Student: The target is a plasmid mobilization protein from Ruminococcus flavefaciens: MNDYNYKYKHKKRAHTRDESERREKVTSLRSSETELKKIQKNAKDAGMSVNNYLNIVGANGRKALTPAIMVQIQNTINYACSMIELHEPDAVVTMQEGVNDLWQKLM

The starting nanobody, numbered sequentially along its chain, is: QVQLQESGGGLVQAGGSLRLSCAASGSISGLDVLGWYRQAPGKQRELVAVIMRTKPMYADSVKGRFTISRDNAKNTVYLQMDSLRPEDTAVYYCNAQKFYTVKANYWGQGTQVTVSS

Co-folded model of the target and the binder:
Amino acid sequence: MNDYNYKYKHKKRAHTRDESERREKVTSLRSSETELKKIQKNAKDAGMSVNNYLNIVGANGRKALTPAIMVQIQNTINYACSMIELHEPDAVVTMQEGVNDLWQKLM
Amino acid sequence: QVQLQESGGGLVQAGGSLRLSCAASGSISGLDVLGWYRQAPGKQRELVAVIMRTKPMYADSVKGRFTISRDNAKNTVYLQMDSLRPEDTAVYYCNAQKFYTVKANYWGQGTQVTVSS
Repeated sequence: MNDYNYKYKHKKRAHTRDESERREKVTSLRSSETELKKIQKNAKDAGMSVNNYLNIVGANGRKALTPAIMVQIQNTINYACSMIELHEPDAVVTMQEGVNDLWQKLM
Repeated sequence: QVQLQESGGGLVQAGGSLRLSCAASGSISGLDVLGWYRQAPGKQRELVAVIMRTKPMYADSVKGRFTISRDNAKNTVYLQMDSLRPEDTAVYYCNAQKFYTVKANYWGQGTQVTVSS
């Protein structure tokens, strides 16, 4: 593919989005080699162009679980396990194993 | 039954540092969540930092300035607070919990941190 800067203006006029959603603004980004490679890999893994990936991630911000939310989730699980143990103790082990696996993947 | 006691609070100028300690009356090596919360006047208590199992995590407002750590041999949890700001002024509370039960959830009494401009 050609260098995008020369062709940018011509593609801009073909947009069919609402006026407020048109991507008409340009901004510059400097990245290290390692940052750029990570950004390219993340965009590829998400099935997106780098430009689309950066706009979506930047505009939406961090949507990952905050530490406070993770603790709240675990507090709810603690309560559920206490209740399950009273009535269905065999099920509690399966639940604990599933939650342990979940945290290992997320953390 | 574990009792938690915070210490190390006080008055400090903006840009300064403090180290909070949370001493436990028993072993902390079996506890799954060790955390620091704070509550400023008129605000809700908020999580500042937590070690969830082995992973330390921080609220965005303190990331890069605060460091949580644990010393299992001393049964103590620490919060190193650097580059302090007036908005860090609060009562700081230590919390310790075990996973999968409501019976092991312990809170300290709190220690006041005041950051003057």

Tutor: All structures and binding changes here are computed predictions, not measurements.

Student: The first trial is V33M, in the binder's CDR1, where Val33 has no steady target contact. Is it predicted to weaken or strengthen binding?

Tutor: Strengthen, so this becomes the incumbent, the best design so far. Met33 packs against target Val71 and Gln74, probably bridging a gap that valine cannot. Among other adjustments, binder Gln97 gains a hydrogen bond to target Asn78.

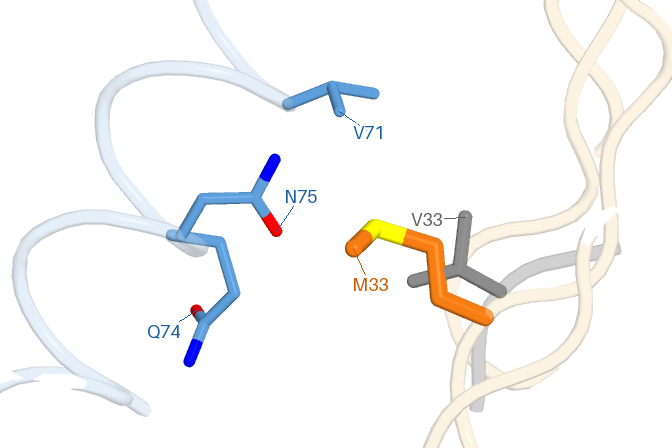
V33M beside target Val71, Gln74 and Asn75, with the old side chain gray, the new one orange and target residues blue. Dashes in these pictures mark polar contacts in a single prediction; some don't hold up in repeat predictions, and the text doesn't count them.

Student: Next come Y58V in CDR2, and F99T and V102T in CDR3. Tyr58 grazes target Pro67, Phe99 rests on target Gln74, and Val102 meets target Tyr79 and Ser82. Can this variant out-bind the incumbent in the predictions?

Tutor: Yes, it can, and all three carry forward. Thr102 keeps valine's packing and backbone hydrogen bond, while its hydroxyl also bonds to target Ser82. Binder Lys103 gains a salt bridge with target Glu85. These polar contacts may explain the gain, though no substitution is isolated.

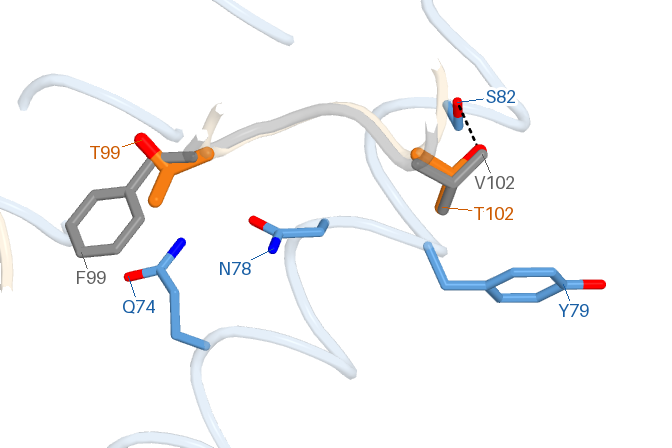
V102T and F99T with target Gln74, Asn78, Tyr79 and Ser82.

Student: R53V, M57L and V58F all lie in CDR2. Arg53 touches target Asn100, Met57 covers target Pro67, Met70 and Met107, and Val58 skims that proline. Is this a stronger predicted binder?

Tutor: Yes, stronger, and it becomes the incumbent. Val53 nestles against target Asn100, Trp103, Gln104 and Met107, while Leu57 and Phe58 keep their predecessors' contacts. A compact nonpolar residue plausibly suits that partly hydrophobic patch, but the credit belongs to the set.

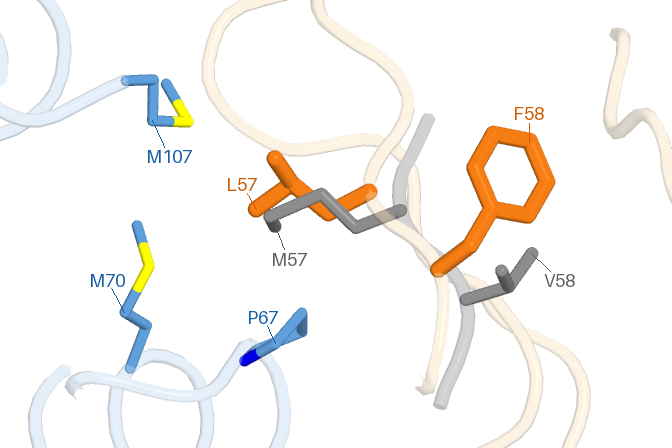
M57L and V58F with target Pro67, Met70 and Met107.

Student: Consider L57F, Y100K and T102Y. Leu57 covers the patch around target Met70, and Thr102 bonds to target Ser82. In CDR3, Tyr100 lies against target Ile77, Cys81, Met95, Gln96 and Val99, and hydrogen-bonds to target Gln74 and Asn100. Is predicted binding impaired?

Tutor: Yes, severely, so the incumbent stays. No reliable bound arrangement emerges. Charge in a largely nonpolar pocket, or crowding by the new rings, could be responsible.

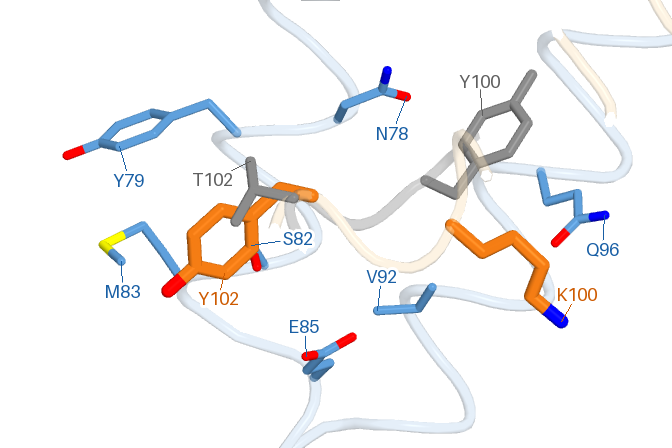
Y100K and T102Y laid onto the earlier pose, near target Asn78, Tyr79, Ser82 and Gln96.

Student: T101M replaces a CDR3 threonine that only brushes target Asn78, Ser82 and Glu85. Is its predicted effect beneficial, detrimental or neutral?

Tutor: Highly detrimental, and it is dropped. The binder cannot be placed with confidence. Perhaps these polar surroundings suit a small hydroxyl-bearing residue better than a hydrophobic one.

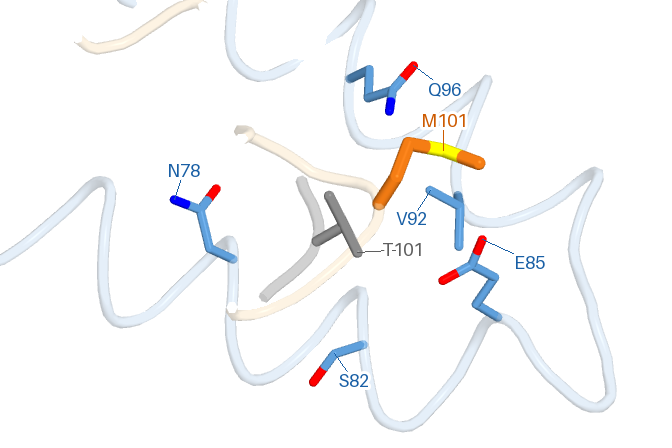
T101M with target Asn78, Ser82 and Glu85.

Student: Do V53P, F58G and Y100K weaken or strengthen modelled binding? Val53 sits on the patch around target Trp103, Phe58 grazes target Pro67, and Tyr100 fills its pocket.

Tutor: They weaken it greatly, and none is kept. Lys100 retains the backbone hydrogen bond to target Asn78 but packs only against target Val92 and Gln96. Pro53 makes just glancing contact, and the salt bridge to target Glu85 disappears. Poorer packing in both loops probably contributes.

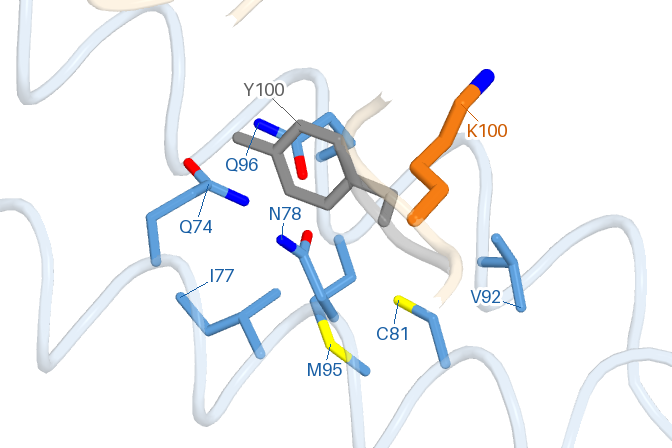
Y100K with target Gln74, Asn78, Cys81, Val92 and Gln96.

Student: Take M52W, F58I and K98H. Met52 in CDR2 touches target Met70, Gln74 and Trp103, while Phe58 skims target Pro67 and Lys98 in CDR3 skims target Asn78. Is this variant expected to out-bind the incumbent?

Tutor: No, it falls far short, with no trustworthy pose. Tryptophan may be too bulky for the space flexible methionine occupies, though the other substitutions could also matter.

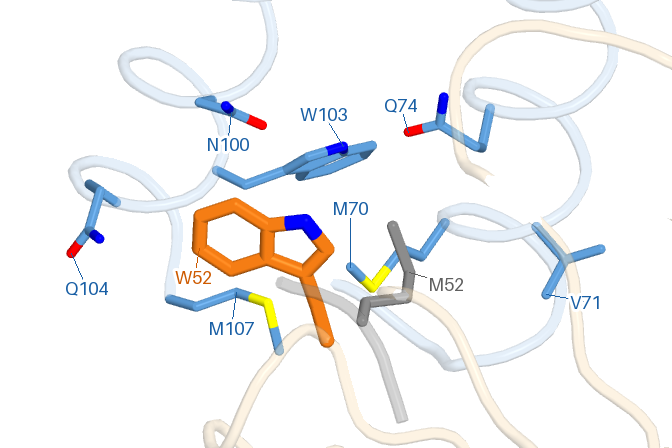
M52W with target Met70, Gln74 and Trp103.

Student: K98A alone trims that lysine, which hardly reaches target Asn78. Is the variant a stronger binder in the predictions?

Tutor: No, it is weaker, so lysine stays. Ala98 makes the same faint contact, while binder Tyr100 loses its packing against target Met95. The local contacts do not explain this; lysine may help shape the loop.

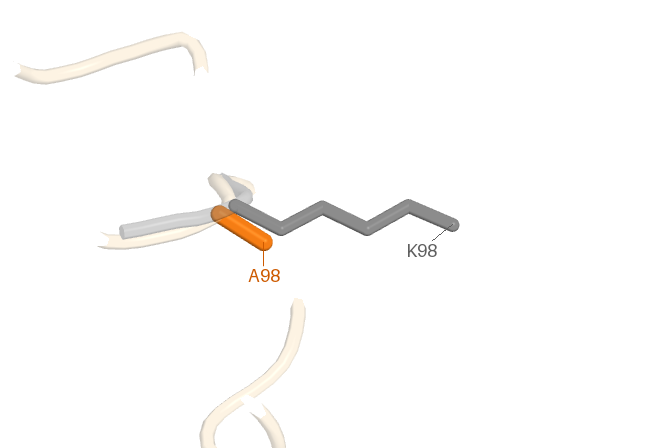
K98A, with no target residue close enough to be drawn.

Student: Is modelled binding impaired by K55R, T99S and T101V? Lys55 in CDR2 leans on target Met107, Thr99 leans on target Gln74, and Thr101 brushes the surface around target Ser82.

Tutor: Yes, badly, and the incumbent stands. Arg55 hydrogen-bonds to target Gln104 and the backbone of target Asn100, but the pose shifts. Ser99 moves to target Asn78, Val101 has no steady contact, and binder Val53 leaves target Trp103 and Gln104. The new bonds apparently cannot offset the disturbed fit.

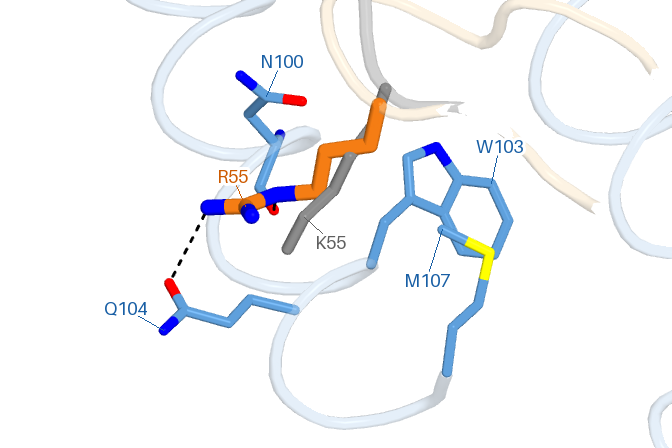
K55R with target Asn100, Trp103, Gln104 and Met107, the old binder laid onto the new pose.

Student: Now M33W, M52Q and L57W. Met33 contacts target Val71 and Gln74, while Met52 and Leu57 share the patch around target Met70. Which label fits the prediction: beneficial, detrimental or neutral?

Tutor: Strongly detrimental, so all are discarded. Both tryptophans find packing, and Gln52 bonds to target Asn100. However, binder Leu47, Val50 and Val53 lose target Ala68, Val71 and Trp103, respectively. The large rings may prop their neighbors away from the surface.

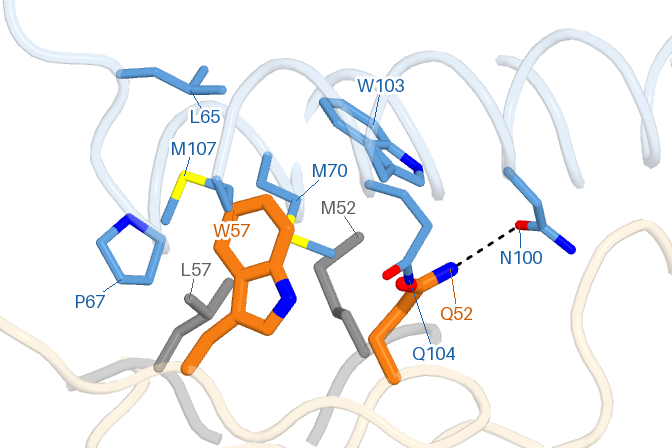
M52Q and L57W with target Met70, Asn100, Trp103 and Met107.

Student: Y100N changes only the tyrosine in the pocket lined by target Ile77, Met95 and Val99. Does predicted binding weaken or strengthen?

Tutor: It weakens sharply, and tyrosine stays. The new asparagine still hydrogen-bonds to target Gln74 and, through its backbone, target Asn78, but it misses that hydrophobic lining. This suggests the pocket needs filling as well as polar partners.

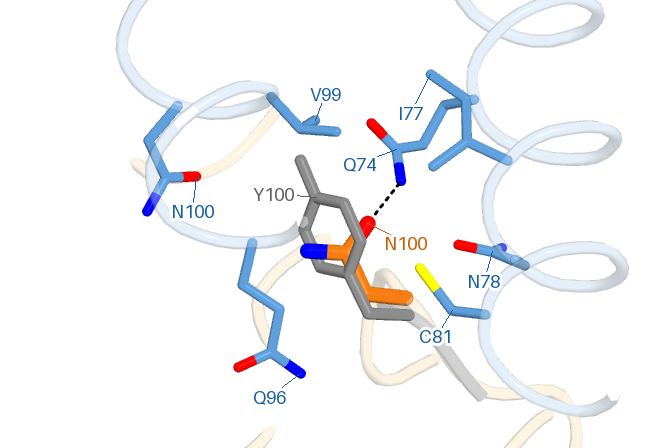
Y100N with target Gln74, Ile77, Asn78, Cys81 and Val99.

Student: M33T, K98P and Y100K replace the methionine on target Val71, the lysine near target Asn78 and the pocket tyrosine. Can this variant beat the incumbent's predicted binding?

Tutor: No, it falls well short, and no dependable complex emerges. Lost packing and a proline constraining the CDR3 backbone are plausible causes that cannot be separated here.

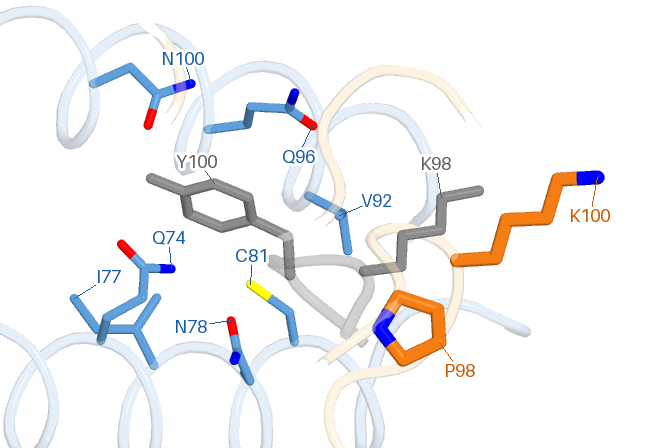
Y100K and K98P laid onto the earlier pose, near target Gln74, Asn78, Cys81 and Gln96.

Student: What about L57V, F58N and Q97M? Leu57 spans target Pro67, Met70 and Met107, Phe58 grazes that proline, and Gln97 in CDR3 hydrogen-bonds to target Asn75 and Asn78. Is a stronger binder predicted?

Tutor: No, a much weaker one, which is set aside. Val57 reaches only the proline, Asn58 remains peripheral, and Met97 cannot reproduce the amide's hydrogen bonds. Both shorter reach and lost polar pairing probably count.

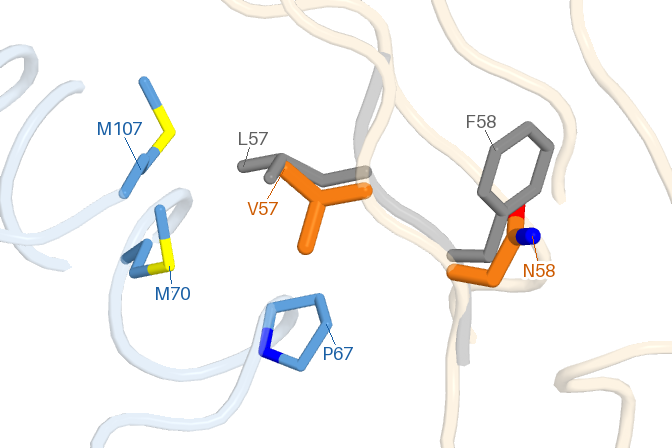
L57V and F58N with target Pro67, Met70 and Met107.

Student: V53S, K55W and Y100A alter the valine on target Trp103, the lysine on target Met107 and the pocket tyrosine. Do they impair computed binding?

Tutor: Yes, heavily, so the incumbent remains. The binder's placement is uncertain, but alanine would presumably leave the pocket empty, and serine offers less nonpolar surface than valine.

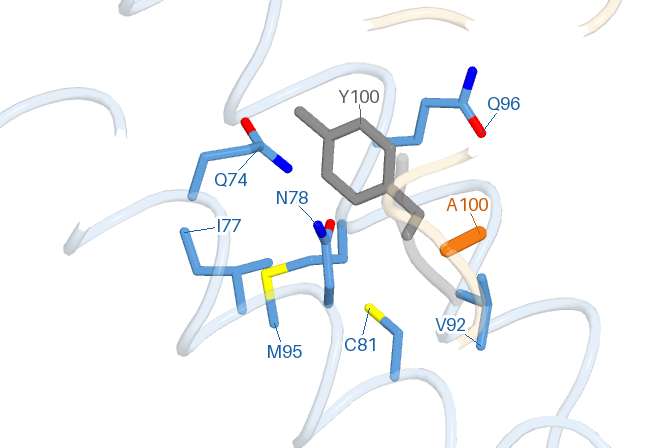
Y100A laid onto the earlier pose, near target Ile77, Cys81, Met95 and Gln96.

Student: T99G removes the side chain resting on target Gln74. Is the prediction beneficial, detrimental or neutral?

Tutor: Detrimental by a wide margin, so threonine is retained. There is no credible pose to inspect. Besides giving up packing, glycine may loosen the backbone that positions binder Tyr100.

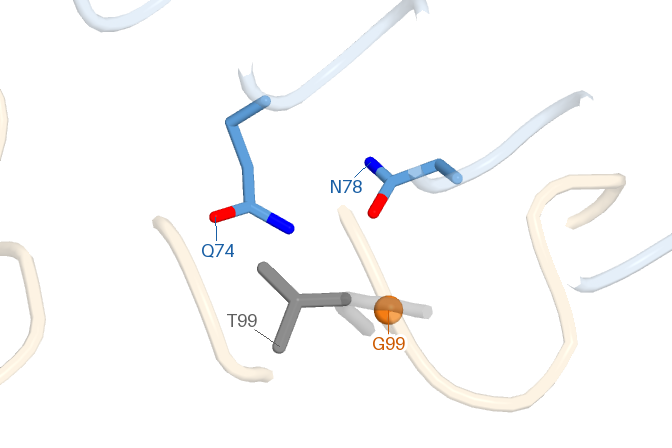
T99G laid onto the earlier pose, near target Gln74 and Asn78.

Student: T101L replaces the threonine lightly touching target Asn78, Ser82 and Glu85. Is binding expected to weaken or strengthen?

Tutor: Weaken, drastically, and leucine is not kept. The variant has no convincing placement. As with methionine, a hydrophobic group may sit poorly where the hydroxyl was.

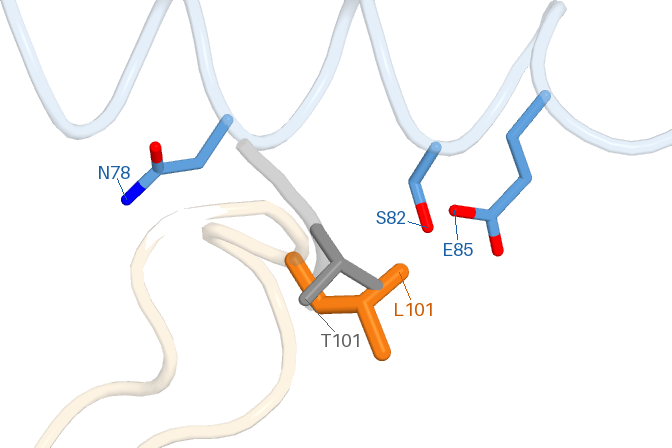
T101L laid onto the earlier pose, near target Asn78, Ser82 and Glu85.

Student: Y100H exchanges the ring that fills the pocket and bonds to target Gln74 and Asn100. Can it out-bind the incumbent, as modelled?

Tutor: No, it trails far behind. His100 keeps the bond to target Gln74 and packs against target Cys81, Gln96 and Val99, but loses target Ile77, Met95 and Asn100. The smaller ring seems unable to span the pocket.

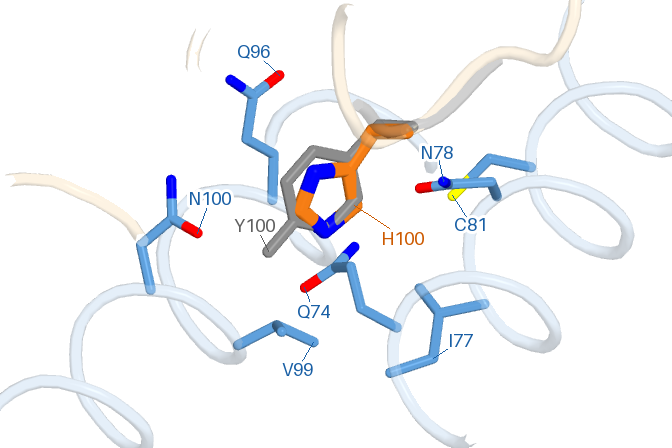
Y100H with target Gln74, Ile77, Cys81, Val99 and Asn100.

Student: Y100L puts leucine in place of that same pocket tyrosine. Is this predicted to be a stronger binder?

Tutor: No, far weaker, so tyrosine remains. Leu100 keeps the backbone bond to target Asn78 but packs only against target Cys81 and Gln96, with no side-chain hydrogen bonds. Hydrophobicity alone appears insufficient without tyrosine's length and hydroxyl.

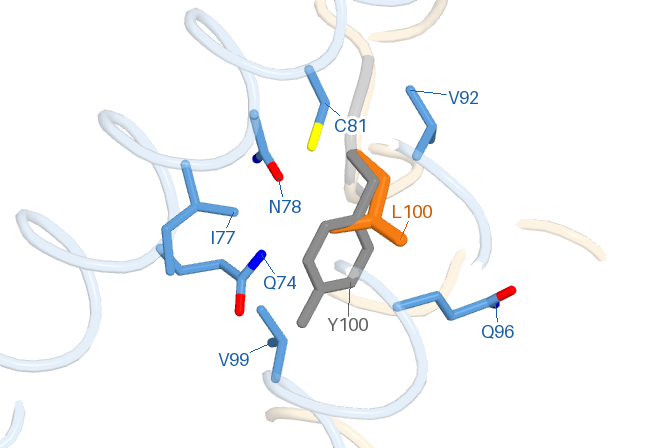
Y100L with target Gln74, Asn78, Cys81 and Gln96.

Student: Is predicted binding impaired by T101I, at the threonine skimming target Asn78, Ser82 and Glu85?

Tutor: Yes, greatly, and the incumbent holds. No reliable pose is available to explain it. Isoleucine shares threonine's branching, so the hydroxyl or small size is probably what matters.

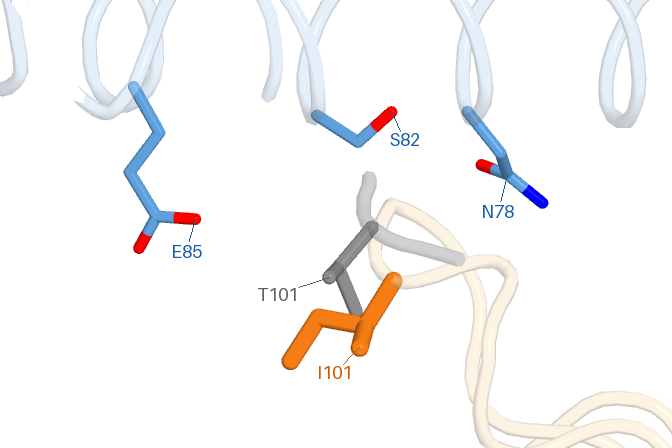
T101I with target Asn78, Ser82 and Glu85.

Student: Which design is best overall?

Tutor: The one from the third trial, carrying V33M, R53V, M57L, Y58F, F99T and V102T relative to the start. It is predicted to bind far better, with a confidently modelled interface: QVQLQESGGGLVQAGGSLRLSCAASGSISGLDMLGWYRQAPGKQRELVAVIMVTKPLFADSVKGRFTISRDNAKNTVYLQMDSLRPEDTAVYYCNAQKTYTTKANYWGQGTQVTVSS

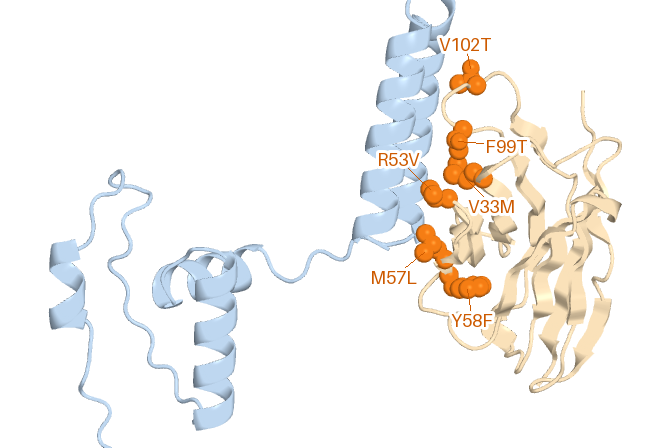
The final complex, with the target pale blue, the binder pale orange and side chains that differ from the start as orange spheres.

Student: What does this target want from a binder?

Tutor: The predictions favor tyrosine at binder position 100, with its ring among the target's helices and hydrogen bonds to target Gln74 and Asn100. Around it they favor polar CDR3 partners: Gln97 for target Asn75 and Asn78, Thr99 against target Gln74, Thr102 for target Ser82, and Lys103 for target Glu85. Binder Thr101 and Lys98 are worth keeping despite their faint contacts.

On the surface formed by target Pro67, Met70, Val71, Trp103 and Met107, they favor moderately sized nonpolar side chains: binder Met33, Leu47, Val50, Met52, Val53 and Leu57. Of these, only Met33 is tested alone.

They disfavor smaller or charged replacements for binder Tyr100, hydrophobic residues at 101 and glycine at 99. Large aromatics at binder positions 33, 52, 55 and 57 also look unfavorable, though that evidence comes only from combined substitutions.